# Mutating a minibinder against a DUF1905 domain-containing protein

The target was a DUF1905 domain-containing protein from Bacteroidota.

Target sequence: MKHSFKAKIYKVGINPCVKVPDAITAKLAVTKGYIPVKGTIQGYFFQQTLCPIKKEEFRLYVNGPMLKGGNIKVGQIANFLIEQDTLERNKNVPLPEAFKKKLEENNLLTEFEQLAPFRQKEICRYLGNLKTEEALAKNMDKMIRVLQGKDSSPLFRMQ

Starting binder sequence: SDDEEEVPSPELAIVIEAMVKEGSLYAAFDAGVDESELQVIFRVLLYKFRKLMRKKMNGEELSPKEKILAKTYGAMGETLYIILGN

Computed backbone of the complex, before any changes:
Amino acid sequence: MKHSFKAKIYKVGINPCVKVPDAITAKLAVTKGYIPVKGTIQGYFFQQTLCPIKKEEFRLYVNGPMLKGGNIKVGQIANFLIEQDTLERNKNVPLPEAFKKKLEENNLLTEFEQLAPFRQKEICRYLGNLKTEEALAKNMDKMIRVLQGKDSSPLFRMQ
Amino acid sequence: SDDEEEVPSPELAIVIEAMVKEGSLYAAFDAGVDESELQVIFRVLLYKFRKLMRKKMNGEELSPKEKILAKTYGAMGETLYIILGN
């Protein structure tokens, strides 16, 4: 069930990615238009979701941790090993400890916990994907300011 | 401003389509979009949402599919509002 391929890392806009060979993705199960996978780039473990391109082709985005962990750069050919990821990811997305502390300090933990469960998970997933402590701190401060003043945007209200 | 249609890159448009089909932000996160691309996504969703709301304001009834889309755009937009600090 593991599939090996080599691909050159290129950019789509600012985002590094590779095209996954059609022969491989034809053997994988599609879930709501995308394919959950796990595997390695240059031996570095990752979990990702393949994103569709037109004509039922799929792209694997290569994020910062994958580039750093694989010791690989955009423009280089990398060795990939991928397989279907059947585990439901993000079921137990952890609330980052630093964010929990900031919520408590600002008396916002109850407000955060009252958000819809899917929204809590998406926020925690976003924070967990940030690459540096500086990015994490910056984003937590922004979210705290929004939660203090506005829990929801009037821009998306059905009137 | 929020009344103008922003045309995302073809690649980002594919991500947005996947997001809307799933009803979640995960396709964008897995695609590794940065903050500036999330801002584009936010504005595209806002435009699509506002277009449906203007249709309703003009006396037209939203189809069942359009009602689901409006809820989807709204839910994703509200989460992005928190994430982006807008």

Nothing was measured experimentally; all structures and binding effects were computational predictions.

## 1. Alanine 75 to leucine

With the starting binder as the template, mutating alanine 75 to leucine made predicted affinity fall sharply. In binder helix 4, Ala75 had rested against target Phe118 and formed a backbone hydrogen bond with target Arg119. The mutant could not be placed reliably on the target. A branched, purely hydrophobic side chain may have been poorly suited to a site beside a charged arginine.

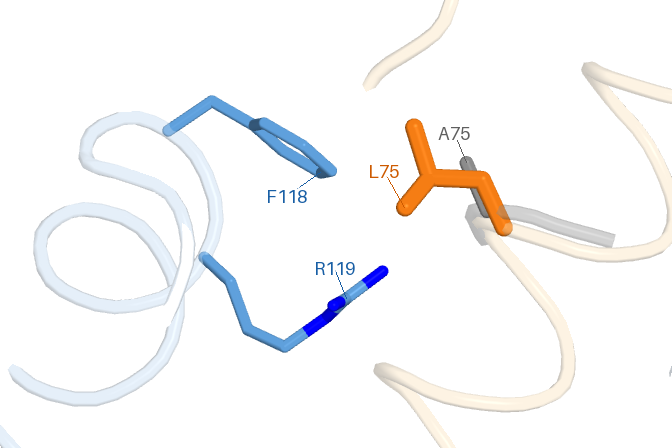
Alanine 75 to leucine, overlaid on the template's pose, with the old side chain gray, the new one orange, and target Phe118 and Arg119 blue. These views use one predicted model apiece and draw its polar contacts as dashes; only those that persist from model to model count as bonds in the text.

## 2. Alanine 18 to leucine, alanine 75 to lysine

Changing alanine 18 to leucine and alanine 75 to lysine gave weaker predicted binding. In helix 1, Ala18 had only grazed target Pro52, whereas leucine reached target Tyr34 and Cys51. Lys75 preserved alanine's contacts. Elsewhere, binder Glu11, Ile14 and Glu37 lost their packing against target Val12, Ile53 and Ile14, respectively, which may have outweighed the gain.

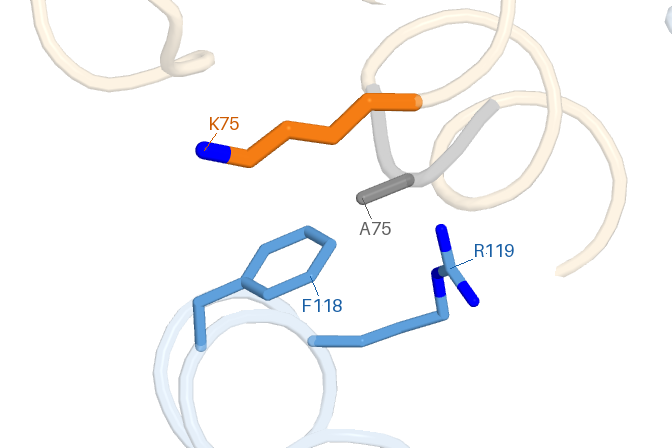
Alanine 75 to lysine, beside target Phe118 and Arg119.

## 3. Aspartate 30 to tyrosine

The aspartate 30 to tyrosine mutant was far inferior by the score. From helix 2, Asp30 had hydrogen-bonded to target Thr49 and formed a salt bridge with target Arg125. No dependable complex was predicted with tyrosine, which removed the charge and probably crowded a site suited to a short polar group.

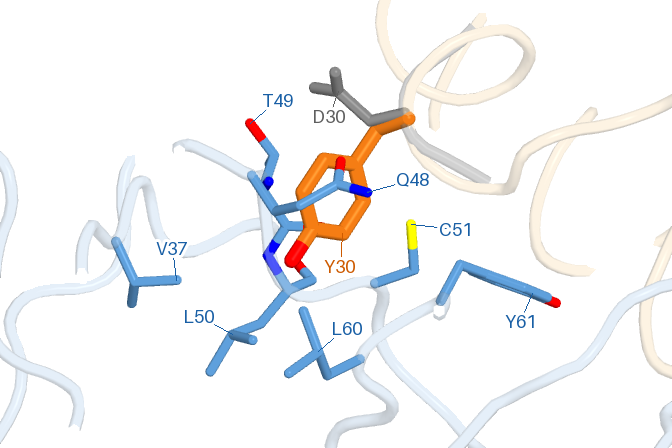
Aspartate 30 to tyrosine, overlaid on the template's pose near target Gln48, Thr49 and Tyr61.

## 4. Leucine 25 to valine, threonine 79 to aspartate

Mutating leucine 25 to valine and threonine 79 to aspartate left predicted affinity much lower. Leu25 had lain against target Glu122, while Thr79 had packed against and hydrogen-bonded to target Arg119. Although aspartate could in principle pair with arginine, the binding mode became uncertain. Valine and aspartate are both modest helix formers, so either might have unsettled its helix.

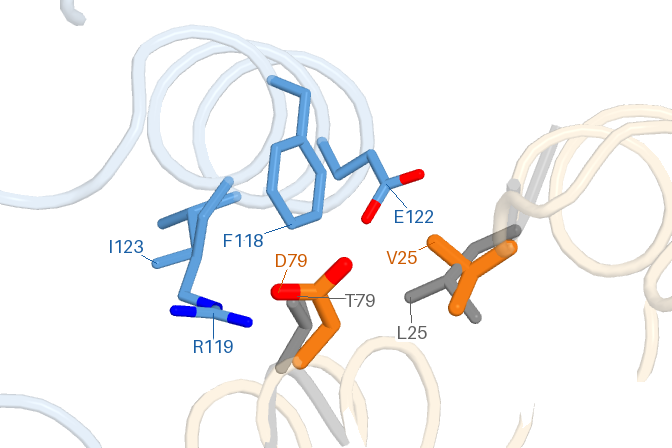
Threonine 79 to aspartate and leucine 25 to valine, overlaid on the template's pose near target Arg119 and Glu122.

## 5. Phenylalanine 29 to glutamate, glutamate 37 to valine

With phenylalanine 29 changed to glutamate and glutamate 37 to valine, predicted binding was far weaker, and no trustworthy pose emerged. The Phe29 ring had covered target Glu122, Arg125 and Tyr126, and Glu37 had hydrogen-bonded to target Asn15. Losing the ring, adding negative charge near target Glu122 or removing that hydrogen bond could each have contributed.

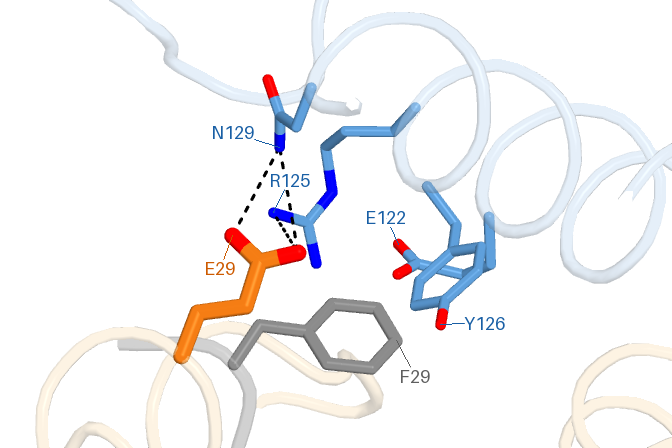
Phenylalanine 29 to glutamate, with target Glu122, Arg125 and Tyr126.

## 6. Glycine 32 to asparagine, alanine 75 to aspartate

Mutating glycine 32 to asparagine and alanine 75 to aspartate left predicted affinity essentially unchanged, so the template was retained. From its loop, Asn32 hydrogen-bonded to the backbone of target Gln47 and touched target Gln48. Asp75 added a salt bridge with target Arg119, while binder Glu37 lost its packing against target Ile14. The new polar contacts may only have repaid the cost of displacing water.

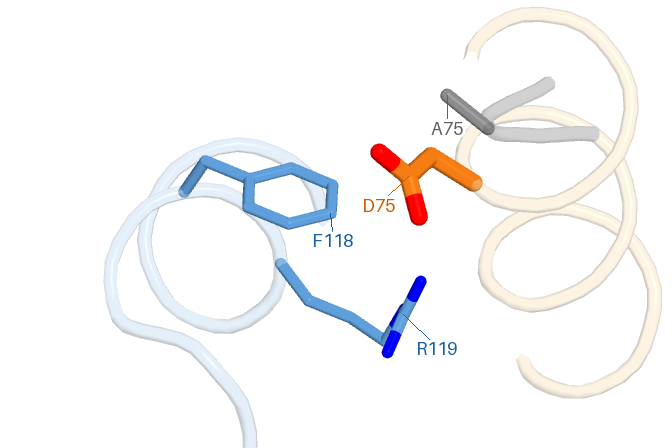
Alanine 75 to aspartate, beside target Phe118 and Arg119.

## 7. Leucine 25 to isoleucine, glycine 77 to leucine

When leucine 25 became isoleucine and glycine 77 became leucine, predicted affinity fell steeply. The binder's placement was unresolved. Gly77 had only skimmed target Phe156, and there may have been little room for a side chain. Alternatively, isoleucine's branch near the backbone may have disturbed the fit against target Glu122.

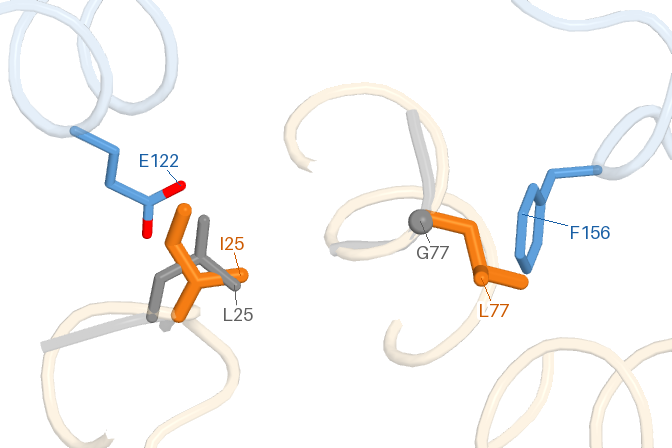
Leucine 25 to isoleucine and glycine 77 to leucine, overlaid on the template's pose with target Glu122 and Phe156.

## 8. Glutamate 78 to asparagine, leucine 84 to alanine

Combining glutamate 78 to asparagine with leucine 84 to alanine made predicted binding much weaker, without a reliable bound structure. Neutral asparagine could not reproduce the salt bridge from Glu78 to target Arg119. Leu84 had scarcely met target Lys142, but might have supported the binder's own fold, so the loss could not be assigned to either mutation.

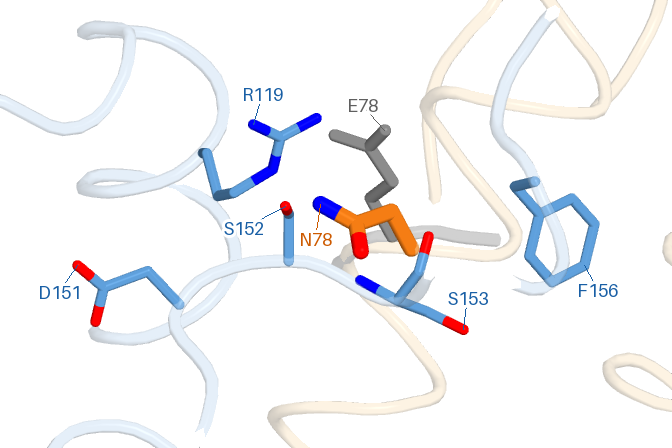
Glutamate 78 to asparagine, overlaid on the template's pose near target Arg119, Ser153 and Phe156.

## 9. Aspartate 34 to lysine, threonine 79 to glutamine

The mutant carrying aspartate 34 to lysine and threonine 79 to glutamine was greatly inferior by the score. Its orientation on the target was uncertain. Lysine reversed the charge of a loop residue that had touched target Ile14. Glutamine, like aspartate earlier, may have failed to match threonine's compact combination of packing and hydrogen bonding at target Arg119, though neither was tested alone.

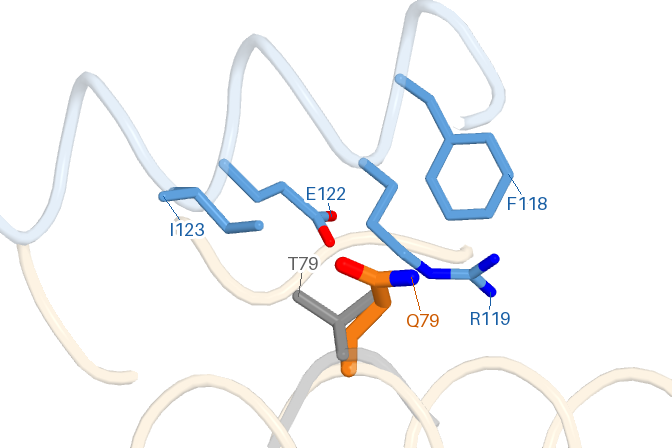
Threonine 79 to glutamine, overlaid on the template's pose near target Arg119, Glu122 and Ile123.

## 10. Valine 33 to glutamine, tyrosine 81 to aspartate

Changing valine 33 to glutamine and tyrosine 81 to aspartate gave far lower predicted affinity and no convincing complex. Val33 had made only marginal contact with target Asn15, whereas Tyr81 had leaned on target Val146 and Ser153. Replacing a broad ring with a short charged group beside a hydrophobic valine was a plausible, unisolated cause.

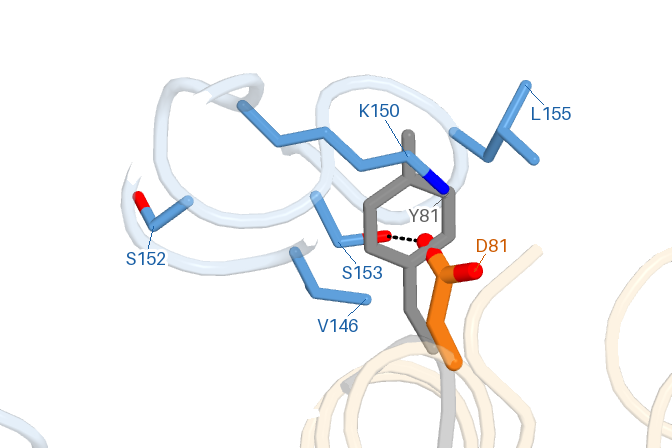
Tyrosine 81 to aspartate, with target Val146, Ser153 and Leu155.

## 11. Isoleucine 14 to glutamate, alanine 18 to leucine

With isoleucine 14 changed to glutamate and alanine 18 to leucine, predicted affinity rose. Binder position 14 traded packing against target Pro52 and Ile53 for a salt bridge with target Arg59, and Leu18 again reached target Tyr34 and Cys51. Helix 1 thus offered a complementary charge and, one turn along, more hydrophobic surface, a pairing that apparently suited this patch. The mutant became the template.

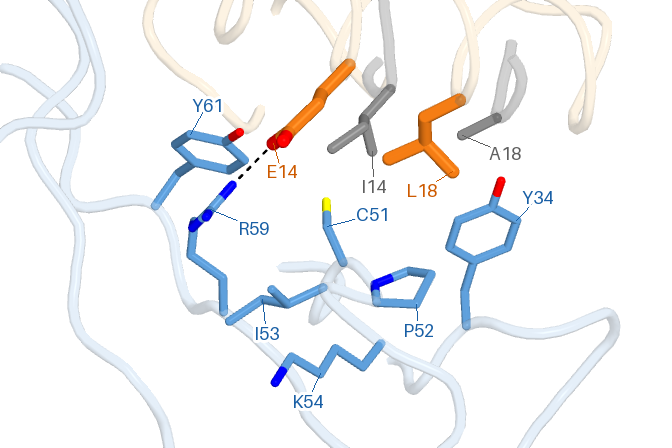
Isoleucine 14 to glutamate and alanine 18 to leucine, with target Tyr34, Cys51, Pro52 and Arg59.

## 12. Alanine 75 to lysine

Mutating alanine 75 to lysine in the new template made predicted binding stronger, and the mutation was carried forward. Its own contacts with target Phe118 and Arg119 were unchanged. Elsewhere, binder Val15 met target Tyr61, and binder Leu18 and Glu22 gained packing and a hydrogen bond, respectively, at target Thr49. Binder Asp30 lost its salt bridge with target Arg125. The benefit may therefore have come from a resettling of the interface.

This sequence differed from mutant 2 only in having Glu14, which showed that glutamate was favored over isoleucine in this background.

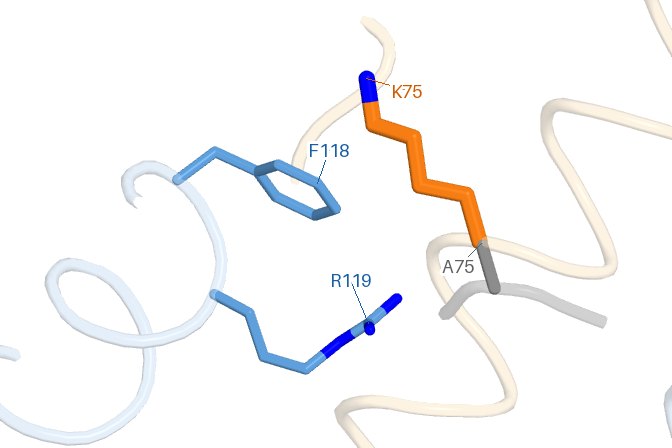
Alanine 75 to lysine, next to target Phe118 and Arg119.

## 13. Tyrosine 26 to phenylalanine

The single mutation of tyrosine 26 to phenylalanine caused a large fall in predicted affinity. The ring still met target Asn90, Glu122 and Arg125, but exchanged target Arg89 for Lys121. Binder Leu18 and Glu22 lost their hold on target Thr49, although binder Asp30 regained its salt bridge with target Arg125. The hydroxyl may have helped seat the binder in these polar surroundings, but the contacts did not fully explain so large an effect.

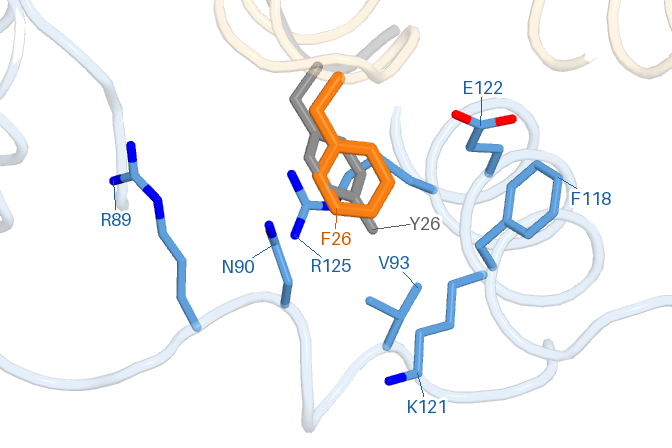
Tyrosine 26 to phenylalanine, among target Arg89, Asn90, Lys121, Glu122 and Arg125.

## 14. Aspartate 30 to lysine, glycine 85 to asparagine

After aspartate 30 was mutated to lysine and glycine 85 to asparagine, predicted binding was far weaker and the pose unreliable. In this template, Asp30 had formed backbone-mediated hydrogen bonds with target Gln48, Thr49 and Asn63, plus a salt bridge with target Arg89. A long, positive lysine probably conflicted with that arrangement. Gly85 had only brushed target Val146, though its replacement might also have mattered.

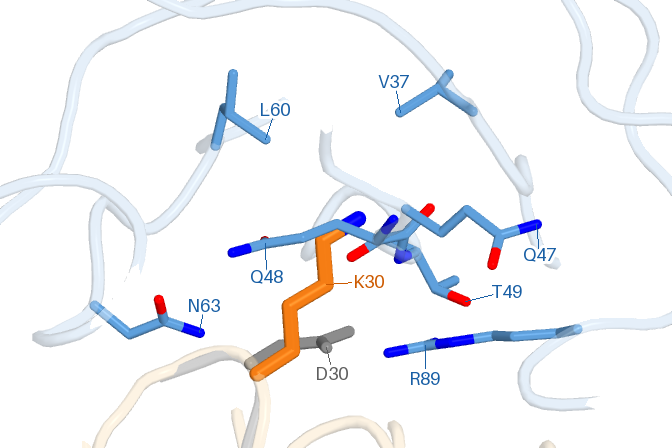
Aspartate 30 to lysine, overlaid on the template's pose near target Gln48, Thr49, Asn63 and Arg89.

## 15. Glutamate 14 to lysine, valine 15 to lysine

Changing both glutamate 14 and valine 15 to lysine gave much lower predicted affinity. Position 14 lost its salt bridge with target Arg59 and made no lasting contact, consistent with repulsion between like charges. Position 15 exchanged packing against target Tyr61 for a backbone hydrogen bond with target Tyr34. Binder Leu18 also parted from target Thr49 and Cys51, and contacts gained elsewhere evidently did not compensate.

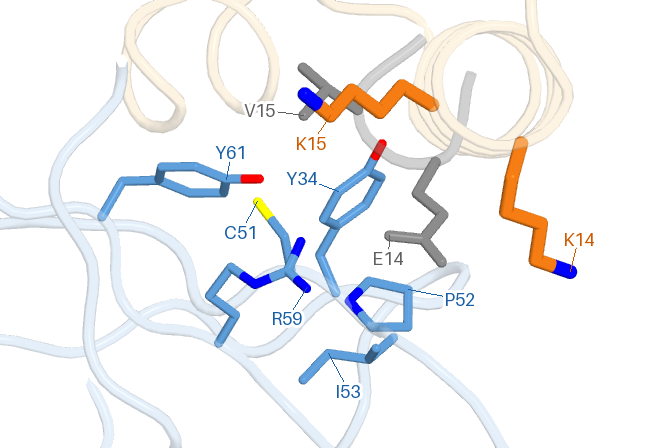
Valine 15 to lysine and glutamate 14 to lysine, with target Tyr34, Arg59 and Tyr61.

## 16. Glutamate 4 to valine, tyrosine 73 to tryptophan

The mutant combining glutamate 4 to valine with tyrosine 73 to tryptophan was superior by the score and became the template. The contacts did not explain why. Neither residue at position 4 engaged the target consistently, and both rings at position 73 merely grazed target Phe156. Binder Tyr26 even lost its packing against target Arg89, suggesting that this contact alone had not decided the outcome of mutant 13.

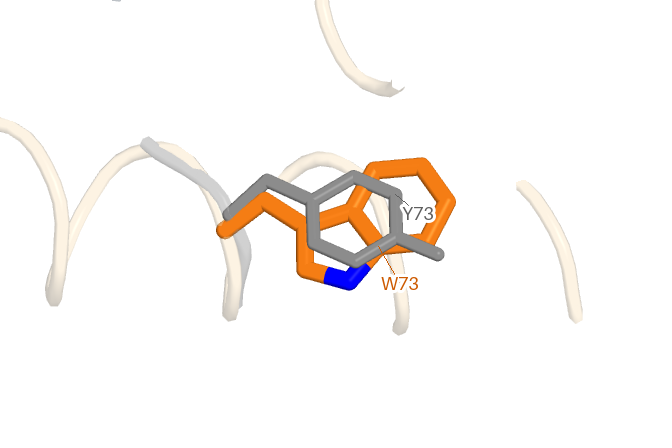
Tyrosine 73 to tryptophan, with no target residue near enough to be drawn.

## 17. Leucine 18 to isoleucine, phenylalanine 29 to histidine

When leucine 18 became isoleucine and phenylalanine 29 became histidine, predicted affinity fell greatly, leaving no well-defined complex. Leu18 had fitted among target Tyr34, Thr49, Cys51 and Pro52, where different branching may have packed poorly. Histidine, smaller and more polar than phenylalanine, may have covered target Arg125 and Tyr126 less effectively.

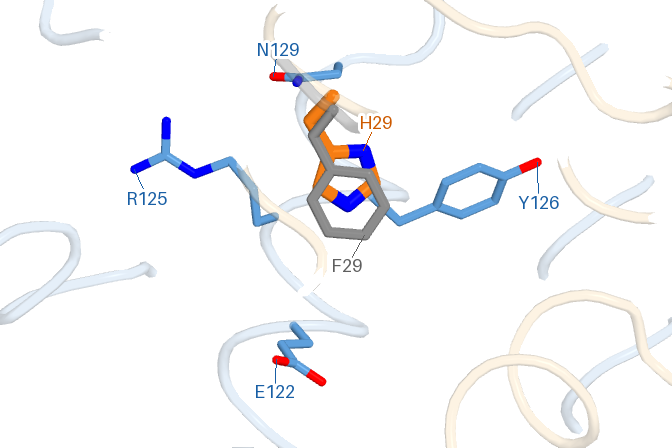
Phenylalanine 29 to histidine, overlaid on the template's pose with target Glu122, Arg125 and Tyr126.

## 18. Leucine 25 to tyrosine, leucine 38 to tryptophan

Mutating leucine 25 to tyrosine and leucine 38 to tryptophan made predicted binding much weaker. The new rings still touched target Glu122 and Tyr126, respectively, but position 25 lost its backbone hydrogen bond. Binder Tyr26 and Phe29 no longer packed against target Glu122, and binder Lys21 lost a hydrogen bond to the backbone of target Gly33. Despite some new contacts, the added bulk seemed to displace well-fitted neighbors.

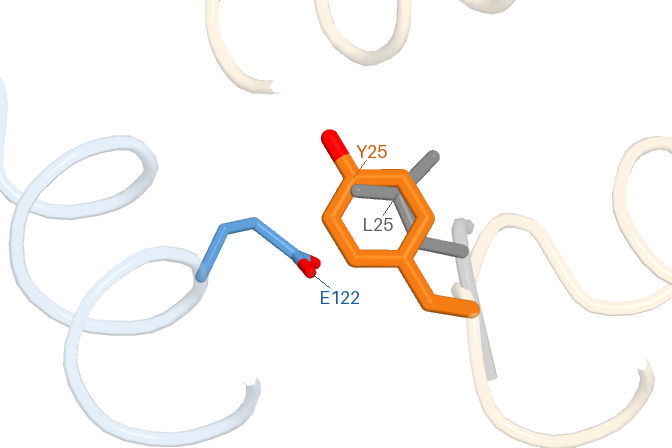
Leucine 25 to tyrosine, beside target Glu122.

## The resulting design

Mutant 16 was the best overall, far superior by the score to the starting binder, with a confidently predicted interface. It carried glutamate 4 to valine, isoleucine 14 to glutamate, alanine 18 to leucine, tyrosine 73 to tryptophan and alanine 75 to lysine.

Final binder sequence: SDDVEEVPSPELAEVIELMVKEGSLYAAFDAGVDESELQVIFRVLLYKFRKLMRKKMNGEELSPKEKILAKTWGKMGETLYIILGN

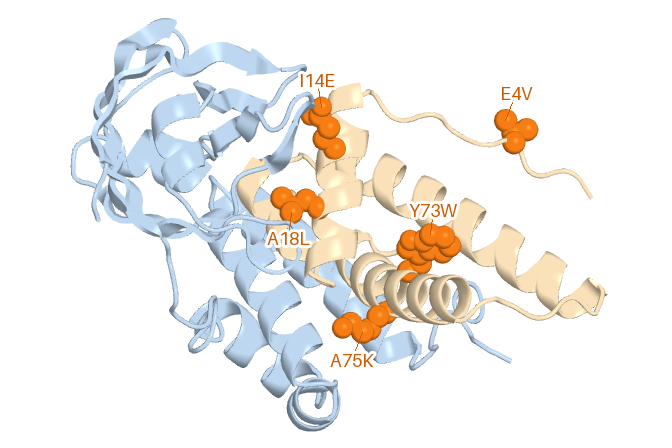
The final complex, with the target pale blue, the binder pale orange and side chains differing from the start as orange spheres.

## What the predictions favored

In binder helix 1, the predictions favored an acidic residue at position 14 opposite target Arg59, alongside hydrophobic Val15 against target Tyr61 and Leu18 against target Tyr34 and Cys51. In helix 2, they favored keeping Leu25 and the aromatic Tyr26 and Phe29 over the target helix bearing Glu122, Arg125 and Tyr126, with short, acidic Asp30 near target Thr49 and Arg89.

Binder helix 3 retained a hydrophobic face, whose Phe42, Leu45, Leu46, Phe49 and Met53 met the target segment from Leu155 to Met158; these positions were never varied. In helix 4, the preferred design placed Lys75, acidic Glu78 and compact Thr79 around target Arg119, with aromatic Tyr81 against target Val146. Val4 and Trp73 were favored as a pair, for reasons unknown.

The clearest things to avoid, each tested alone, were leucine at binder position 75, tyrosine at 30 and removal of the hydroxyl at 26. Paired mutations argued less directly against positive charge at 14, 15 or 30, polar replacements for the rings at 29 and 81, and altered branching or added bulk at the leucines in positions 18, 25 and 38.